# Nanobody variants against an ABC transporter ATP-binding protein

The target was an ABC transporter ATP-binding protein from Actinomycetes, or possibly one domain of it. The site spanned helices, strands and loops, with leucines and aromatic residues alongside several arginines and glutamates.

Target sequence: MPGKEPDRSKEPDRSKERIVSLAAPPPVLSARGQRKEYGTGEGLVRAVDGVDLDVGAGETVAITGPSGCGKSTLLHLLGGLDRPSGGEVRLNGRRIDDLGEKALARVRRTEVAYVFQSFHLLEELTAVENVELPALLAGRSPRSARRRALDLLDRLGLAGRARHLPSALSGGQRQRVAVARALSNEPLAVLADEPTGNLDSAATADVLRLFAELRDAGQTLVIVTHDPRVAAAADRAFSMRDGVLAGESGPAGPACGRLAGAEG

Starting nanobody (VHH): EVQLVESGGGVVQPGGSLRLSCAASGFDESRAVMYWYRQAAGIERELIASISRDGGTNYVDSVKGRFTISRDNSENTMYLQMNSLRAEDTGLYYCAAVLVEGFPMSFYWGQGTLVTVSS

Modelled complex:
């Protein structure tokens, strides 16, 4: 594949497609000129103000910065939770910023997955019911979805908690359920928004170890956080300030796959 | 306020039929994925049927060919037609809805309607 994916707009889209290029593999996520504005006139706020970012397959990227700098807004643009005011977002070369709401909801259901600070588990559903839901929504059979969900919970150390409601789980256990749910449809990228922000120090360490295991297994991760431990564990880390990426730590150049920090 | 209200449960002999209804209010059910669950005494609740926004349906093997999920968008109501009922179909039947176009997703349960299959 040349350094840029050719236009294949007529073909059925498969979440997995790949190839023969001498160039570095294309990015899983590509953002160009990302802008997000609220309000008008003197009340205009540019939450994201011209961001370019590429995230490679299997890469962990961290975005840090002070509260209100735009990092959560940027993460929401990358995965289609929100639409940009300008610029493009591409997932595996396919432009997603201009999709209709039905198509964008499909991307959010199967191709990207979010992990949030507040978990967003459905409180009426057990752990296994939360984890299986994305597969059910993608049209998989109840038996297949349940089997996948139990396997994910077992791998994440929660087999004995599969039938507990979220109210019976610790914050760290809830976040492990949320991660299992995010993995249900084998997404191209997992997008984590302050994933340790509601956790005590011990649970934080456990979730960071989980993310390291996912990275070692080849999962593409983008994590926004103010926690320097998360930034140190990423392959590349960017600081964000006033709606723009202000600096990068880690390897230079496109499509680099190695870890940015020594600790992580 | 979002509500789901089931009706149509009752006592029926084996081999009989019932039609369950799930009336939705507070949201447009055509924008949701809708489910039927059942729970027999002493058993975990079980998803038995689903209908997607596009009208696609799925069933567990134990009800395929006997149960049919459908909906009427003009009445904002989902149905479960249950034919060839068996004693093991006895239980509390819940409808549920997932609103998938926003984030986070919203999940809603009904209160349940009782189906008893006995001779």
């Amino acid at each position: 594949m040349p350094g840029k994916e050719p236009d294949r707009s007529k073909e059925p889209d498969r979440s997995k497609e790949r190839i023969v290029s001498l160039a570095a593999p294309p990015p899983v996520l590509s953002a160009r000129g990302q802008r997000k504005e609220y309000g008008t006139g003197e009340g205009l706020v540019r939450a994201v103000d011209g961001v370019d970012l590429d995230v490679g397959a299997g890469e962990t990227v961290a975005i840090t910065g002070p509260s209100g700098c735009g990092k959560s807004t940027l993460l929401h643009l990358l995965g289609g939770l929100d639409r940009p005011s300008g610029g493009e977002v591409r997932l595996n070369g396919r432009r997603i910023d201009d999709l209709g709401e039905k198509a964008l909801a499909r991307v959010r259901r199967t191709e990207v997955a979010y992990v949030f600070q507040s978990f967003h588990l459905l409180e009426e559903l057990t752990a296994v019911e939360n984890v299986e839901l994305p597969a059910l929504l993608a049209g998989r059979s109840p038996r297949s979805a349940r089997r996948r969900a139990l396997d994910l919970l077992d791998r994440l150390g929660l087999a004995g908690r599969a039938r507990h409601l979220p109210s019976a789980l610790s914050g760290g256990q809830r976040q492990r359920v949320a991660v299992a749910r995010a993995l249900s449809n084998e997404p191209l990228a997992v997008l984590a928004d302050e994933p340790t922000g509601n956790l005590d120090s011990a649970a934080t360490a456990d979730v960071l170890r989980l993310f390291a295991e996912l990275r070692d297994a080849g999962q593409t991760l983008v994590i926004v956080t103010h926690d320097p431990r998360v930034a140190a564990a990423a392959d590349r880390a960017f600081s964000m300030r006033d709606g723009v990426l202000a600096g990068e730590s880690g390897p230079a150049g496109p499509a680099c796959g190695r870890l940015a920090g020594a600790e992580g | 306020e979002v509500q789901l209200v089931e009706s149509g449960g009752g006592v029926v002999q084996p081999g009989g039929s019932l039609r369950l209804s799930c009336a939705a209010s507070g949201f447009d059910e055509s924008r949701a994925v809708m489910y039927w669950y059942r729970q027999a005494a002493g058993i975990e609740r079980e998803l038995i049927a689903s209908i997607s926004r596009d009208g696609g349906t799925n069933y567990v093997d134990s009800v395929k060919g006997r149960f049919t999920i459908s909906r009427d968008n003009s009445e904002n109501t989902m149905y479960l037609q249950m034919n060839s009922l068996r004693a093991e179909d006895t239980g509390l039947y819940y409808c549920a809805a997932v609103l998938v176009e926003g984030f986070p997703m919203s999940f809603y349960w009904g209160q349940g309607t009782l189906v008893t299959v006995s001779s």

All structures and binding outcomes here were computed, not measured. Numbering runs sequentially along each chain and follows no antibody scheme.

At the start, the nanobody's CDR3 lay against mostly hydrophobic target residues, while its framework residues Glu44 and Arg45 formed salt bridges with target Arg163 and Glu129. Each round made one mutation in the parent, meaning the best nanobody so far.

## CDR3 against target Phe116 and Leu137

Round 1 tried Phe103→Tyr, and predicted binding was essentially unchanged. The phenylalanine rested against target Leu81 and Phe116. Tyrosine kept both and also reached Tyr114, but its hydroxyl made no hydrogen bond to the target. The parent kept Phe103.

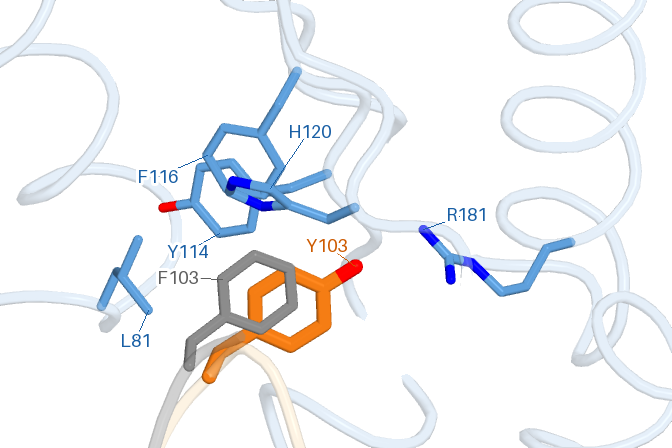
Phe103→Tyr, with the old side chain in gray, the new one in orange and target residues, including Leu81, Tyr114 and Phe116, in blue. These views use one predicted model apiece and draw its polar contacts as dashes; only those that persist from model to model count as bonds in the text.

In round 2, Val100→Ile reduced predicted binding. Valine sat against target Leu137 on a helix, whereas the variant could not be placed reliably. Isoleucine is only one carbon larger, so space here may have been tight.

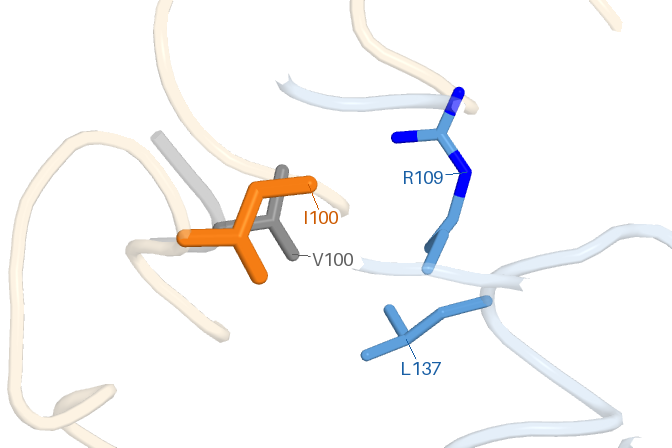
Val100→Ile beside target Arg109 and Leu137.

Val98→Arg, in round 3, reduced predicted binding. Valine touched target Leu133 and Leu137, and the arginine variant had no dependable pose. A long, charged side chain was probably a poor partner for two leucines, which cannot replace the water it sheds on burial.

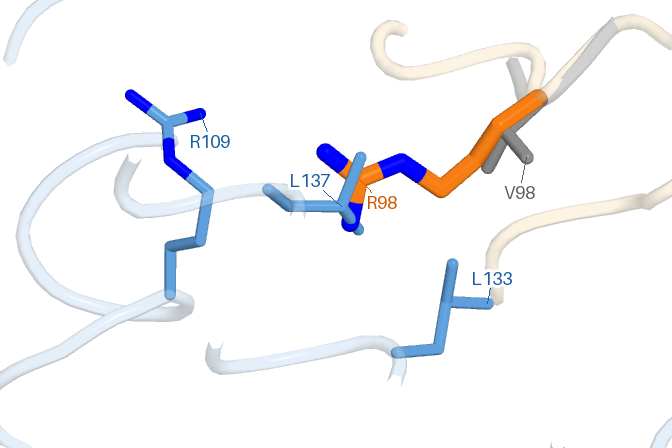
Val98→Arg laid onto the parent's pose, with target Arg109, Leu133 and Leu137.

Round 4 made Val100→Phe, and predicted binding was reduced. Valine's contact with target Leu137 gave way to an uncertain placement. As with isoleucine, the added bulk may not have fitted, and the starting design remained the parent.

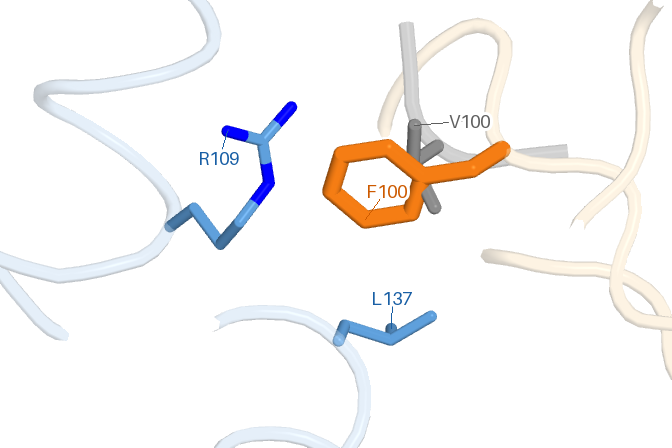
Val100→Phe near target Arg109 and Leu137.

## CDR3 along the target's loops and strand

With Pro104→Leu in round 5, predicted binding was greatly improved. Proline had touched only target His120, while leucine reached Phe116 as well. The neighboring binder residue, Phe103, also gained contacts with target Gly79, Arg108 and Val112. Leucine offered more hydrophobic surface, and removing proline's backbone constraint may have let the adjacent ring settle deeper. This variant became the parent.

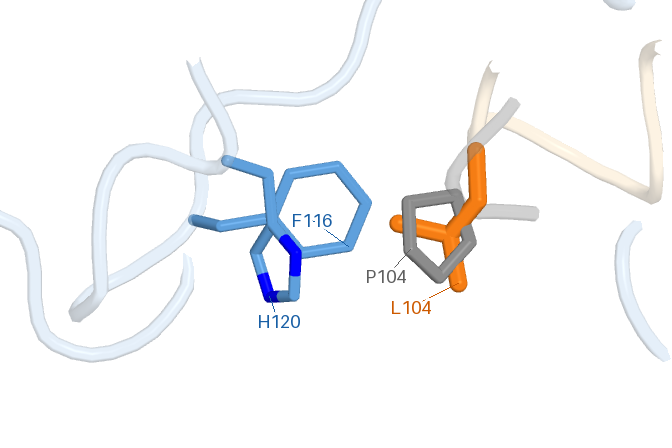
Pro104→Leu with target Phe116 and His120.

Round 6 introduced Phe107→Pro, which sharply reduced predicted binding. The ring had lain against Leu122 and Leu125 in a target loop, and no reliable pose emerged for the variant. Proline probably gave up that hydrophobic cover and may also have distorted CDR3.

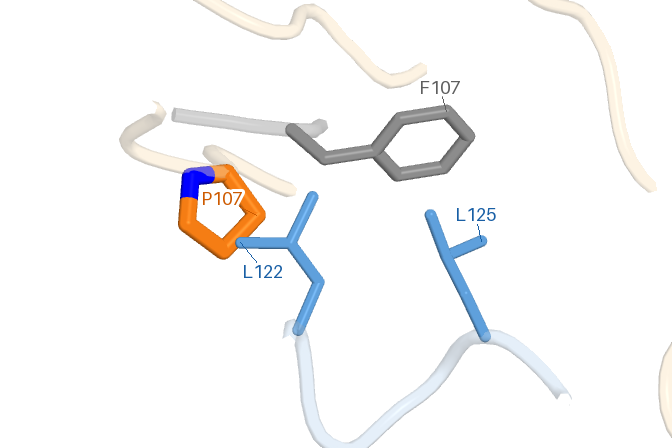
Phe107→Pro with target Leu122 and Leu125.

Round 7 repeated Phe103→Tyr, now beside Leu104, and predicted binding improved. In this parent, phenylalanine occupied a pocket formed by target Gly79, Leu81, Arg108, Val112, Ala113, Tyr114 and Phe116. Tyrosine kept all of these contacts and added a hydrogen bond to the Gly79 backbone. The same mutation had been neutral in round 1, which suggests that Leu104 positioned the ring where a hydroxyl could find a partner. Tyr103 was carried forward.

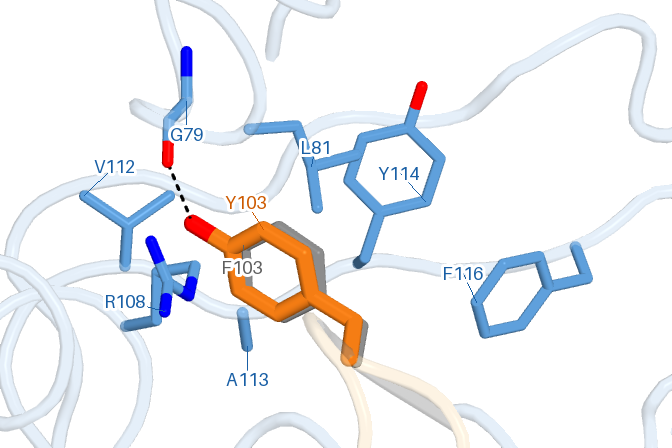
Phe103→Tyr among target residues including Gly79, Leu81, Arg108 and Phe116.

In round 8, Phe107→Lys left predicted binding greatly reduced. Phenylalanine had covered target Leu122 and Leu125, but the lysine variant could not be positioned with confidence. A flexible chain with a charged tip was presumably a poor substitute for a broad nonpolar ring.

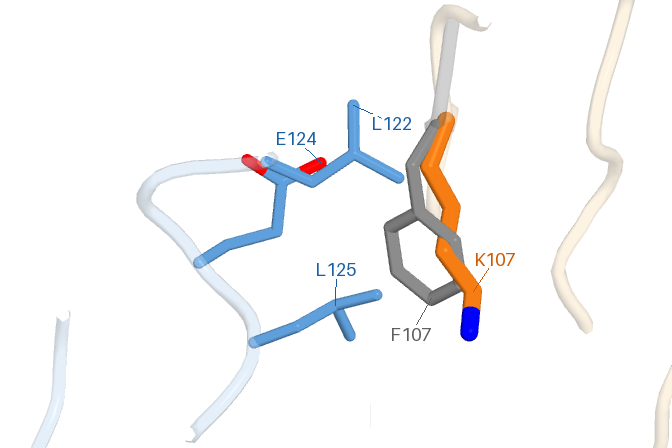
Phe107→Lys near target Leu122, Glu124 and Leu125.

## Across the three CDRs

Round 9 changed CDR2 with Asn58→Glu, and predicted binding stayed about the same. Asparagine only grazed the target stretch from Gly139 to Pro142, while glutamate lay against Arg140 and Ser141. No salt bridge appeared despite the nearby arginine, which may explain why closer contact brought no benefit. Asn58 stayed.

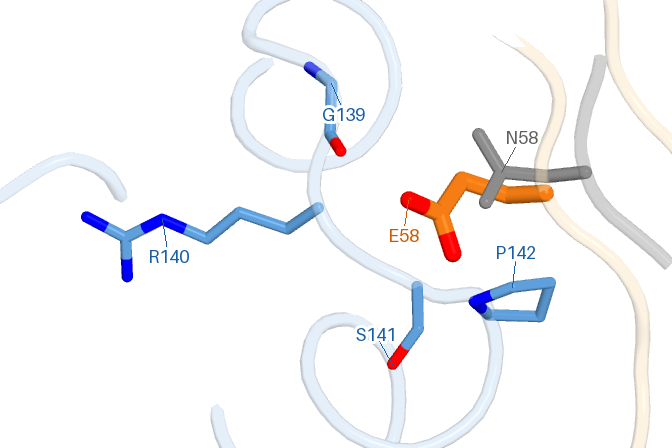
Asn58→Glu alongside target Gly139, Arg140, Ser141 and Pro142.

Tyr103→Arg followed in round 10 and strongly reduced predicted binding. Tyrosine had filled its pocket and bonded to target Gly79, whereas the variant lacked a trustworthy pose. Arginine probably could not reproduce the ring's fit, and it would have brought positive charge near target Arg108.

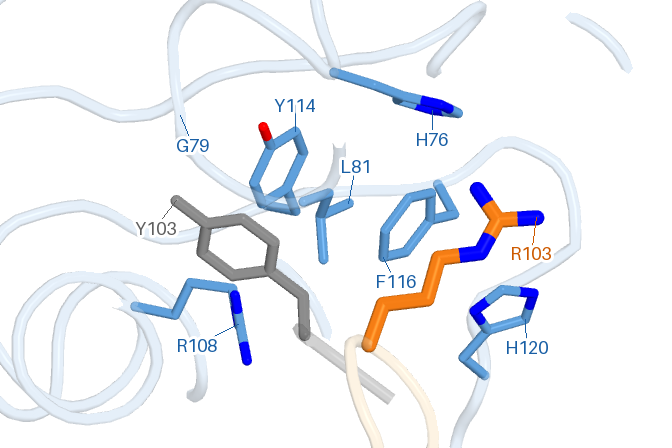
Tyr103→Arg with target residues including Gly79, Leu81, Arg108 and Tyr114.

Round 11 tested Val100→Ala, and predicted binding was reduced. Valine reached target Leu137, but the shorter alanine made no consistent target contact. Together with isoleucine and phenylalanine, this pointed to a narrow size preference, with valine the best fit of those tried.

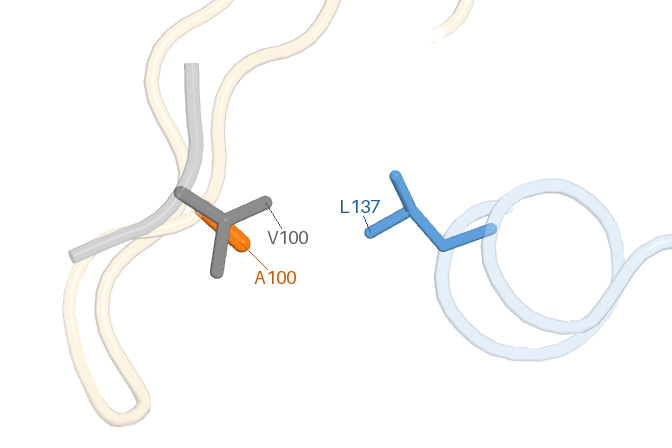
Val100→Ala beside target Leu137.

In round 12, Glu29→Phe in CDR1 improved predicted binding. Neither residue had a persistent contact with the target, so the contacts did not explain the result. An indirect effect on loop shape or overall charge was possible. Phe29 joined Tyr103 and Leu104 in the parent.

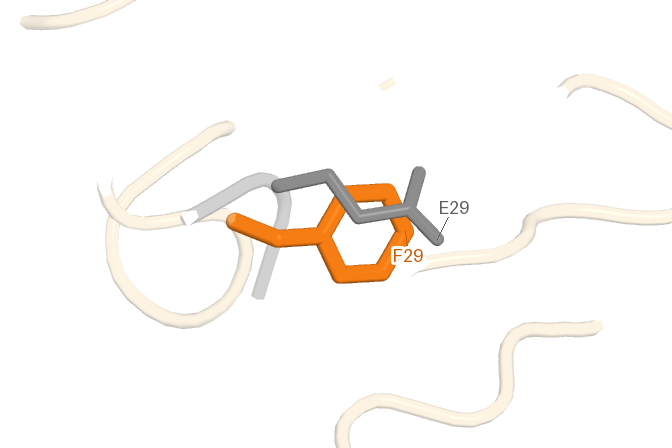
Glu29→Phe, with no target residue close enough to be drawn.

## The target's leucine patch and Gly79 pocket

Round 13 made Val98→Leu, which reduced predicted binding. Leucine kept valine's contacts with target Leu133 and Leu137, but its surroundings shifted. Binder Met105 gained contact with target Leu122, and binder Trp109 formed a hydrogen bond to the backbone of target Glu124, while binder Tyr35 lost contact with target Leu133. The larger side chain may have disturbed a close fit in a way the new contacts could not repay.

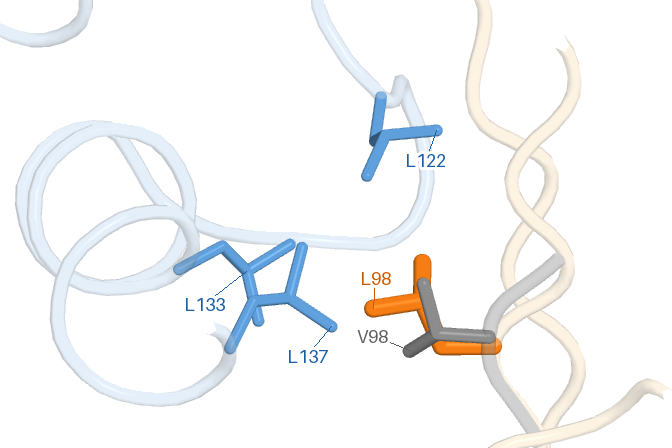
Val98→Leu with target Leu122, Leu133 and Leu137.

After Phe107→Leu in round 14, predicted binding was effectively unchanged. Leucine met the same target residues, Leu122 and Leu125, suggesting that hydrophobic bulk mattered more here than aromaticity. Binder Tyr35 again lost contact with target Leu133, so that loss alone was unlikely to explain round 13. The parent retained Phe107.

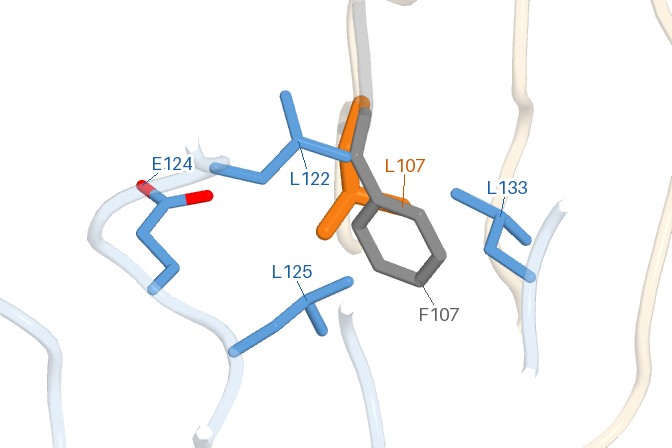
Phe107→Leu near target Leu122, Glu124, Leu125 and Leu133.

Tyr103→Trp, in round 15, greatly reduced predicted binding. Tryptophan still touched much of the pocket, but it lost the hydrogen bond to target Gly79 and the contacts with Val112 and Ala113 on the strand. Its double ring was probably too wide to sit as tyrosine had.

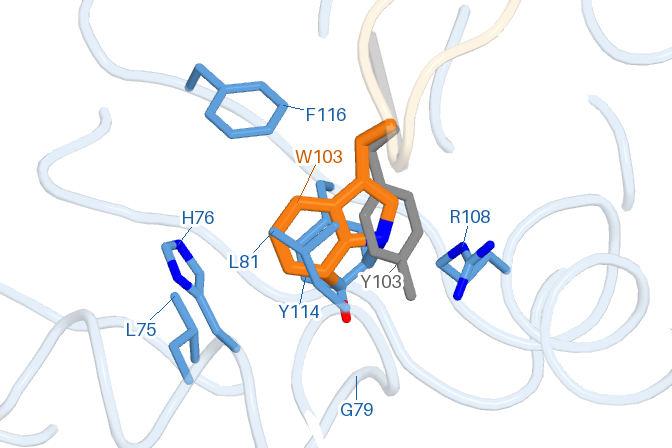
Tyr103→Trp among target residues including Gly79, Leu81, Tyr114 and Phe116.

Round 16 tried Tyr103→Gly, and predicted binding was much reduced. Without a side chain, the position merely brushed target Leu81. Binder Val100 also lost contact with target Leu137, and binder Arg53 came close to the like-charged target Arg109. Emptying the pocket thus seemed to unsettle other parts of the interface, and the parent kept Tyr103.

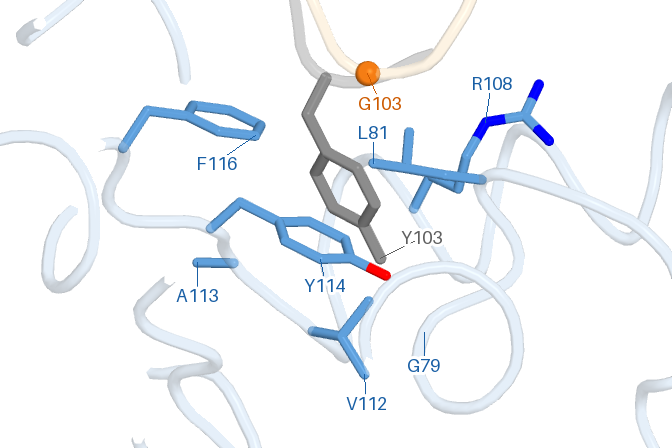
Tyr103→Gly with target residues including Gly79, Leu81, Val112 and Phe116.

## The whole interface

The best design was the parent from round 12, carrying Glu29→Phe, Phe103→Tyr and Pro104→Leu. Its predicted binding was greatly improved over the start, and its interface was modelled with confidence.

Final sequence: EVQLVESGGGVVQPGGSLRLSCAASGFDFSRAVMYWYRQAAGIERELIASISRDGGTNYVDSVKGRFTISRDNSENTMYLQMNSLRAEDTGLYYCAAVLVEGYLMSFYWGQGTLVTVSS

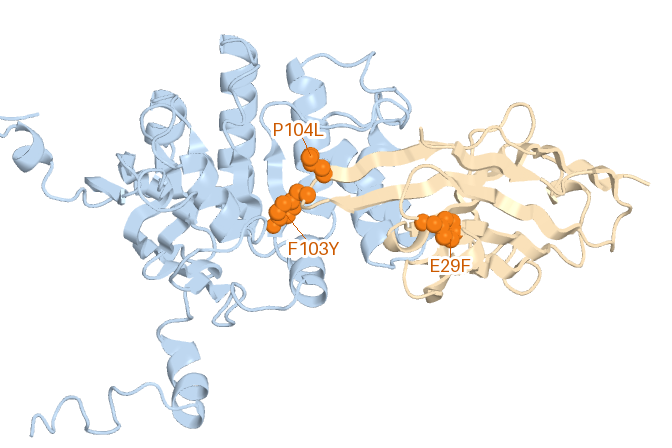
The final complex, with the target in pale blue, the binder in pale orange and side chains that differ from the start as orange spheres.

The predictions favored a hydrophobic CDR3 closely matched to the target in size. At binder position 104, they preferred leucine to proline against target Phe116 and His120. With that leucine present, tyrosine was the best residue tried at 103, filling the pocket and bonding to the target's Gly79 backbone.

On the leucine patch, they favored valines at binder positions 98 and 100, and either phenylalanine or leucine at 107. Phe29 helped for reasons the contacts did not reveal. The framework salt bridges from Glu44 and Arg45 were still present, though their contribution was never tested.

The predictions argued against positive charge at binder positions 98, 103 and 107, proline at 107, tryptophan or glycine at 103, a larger residue at 98, and either a larger or a smaller one at 100.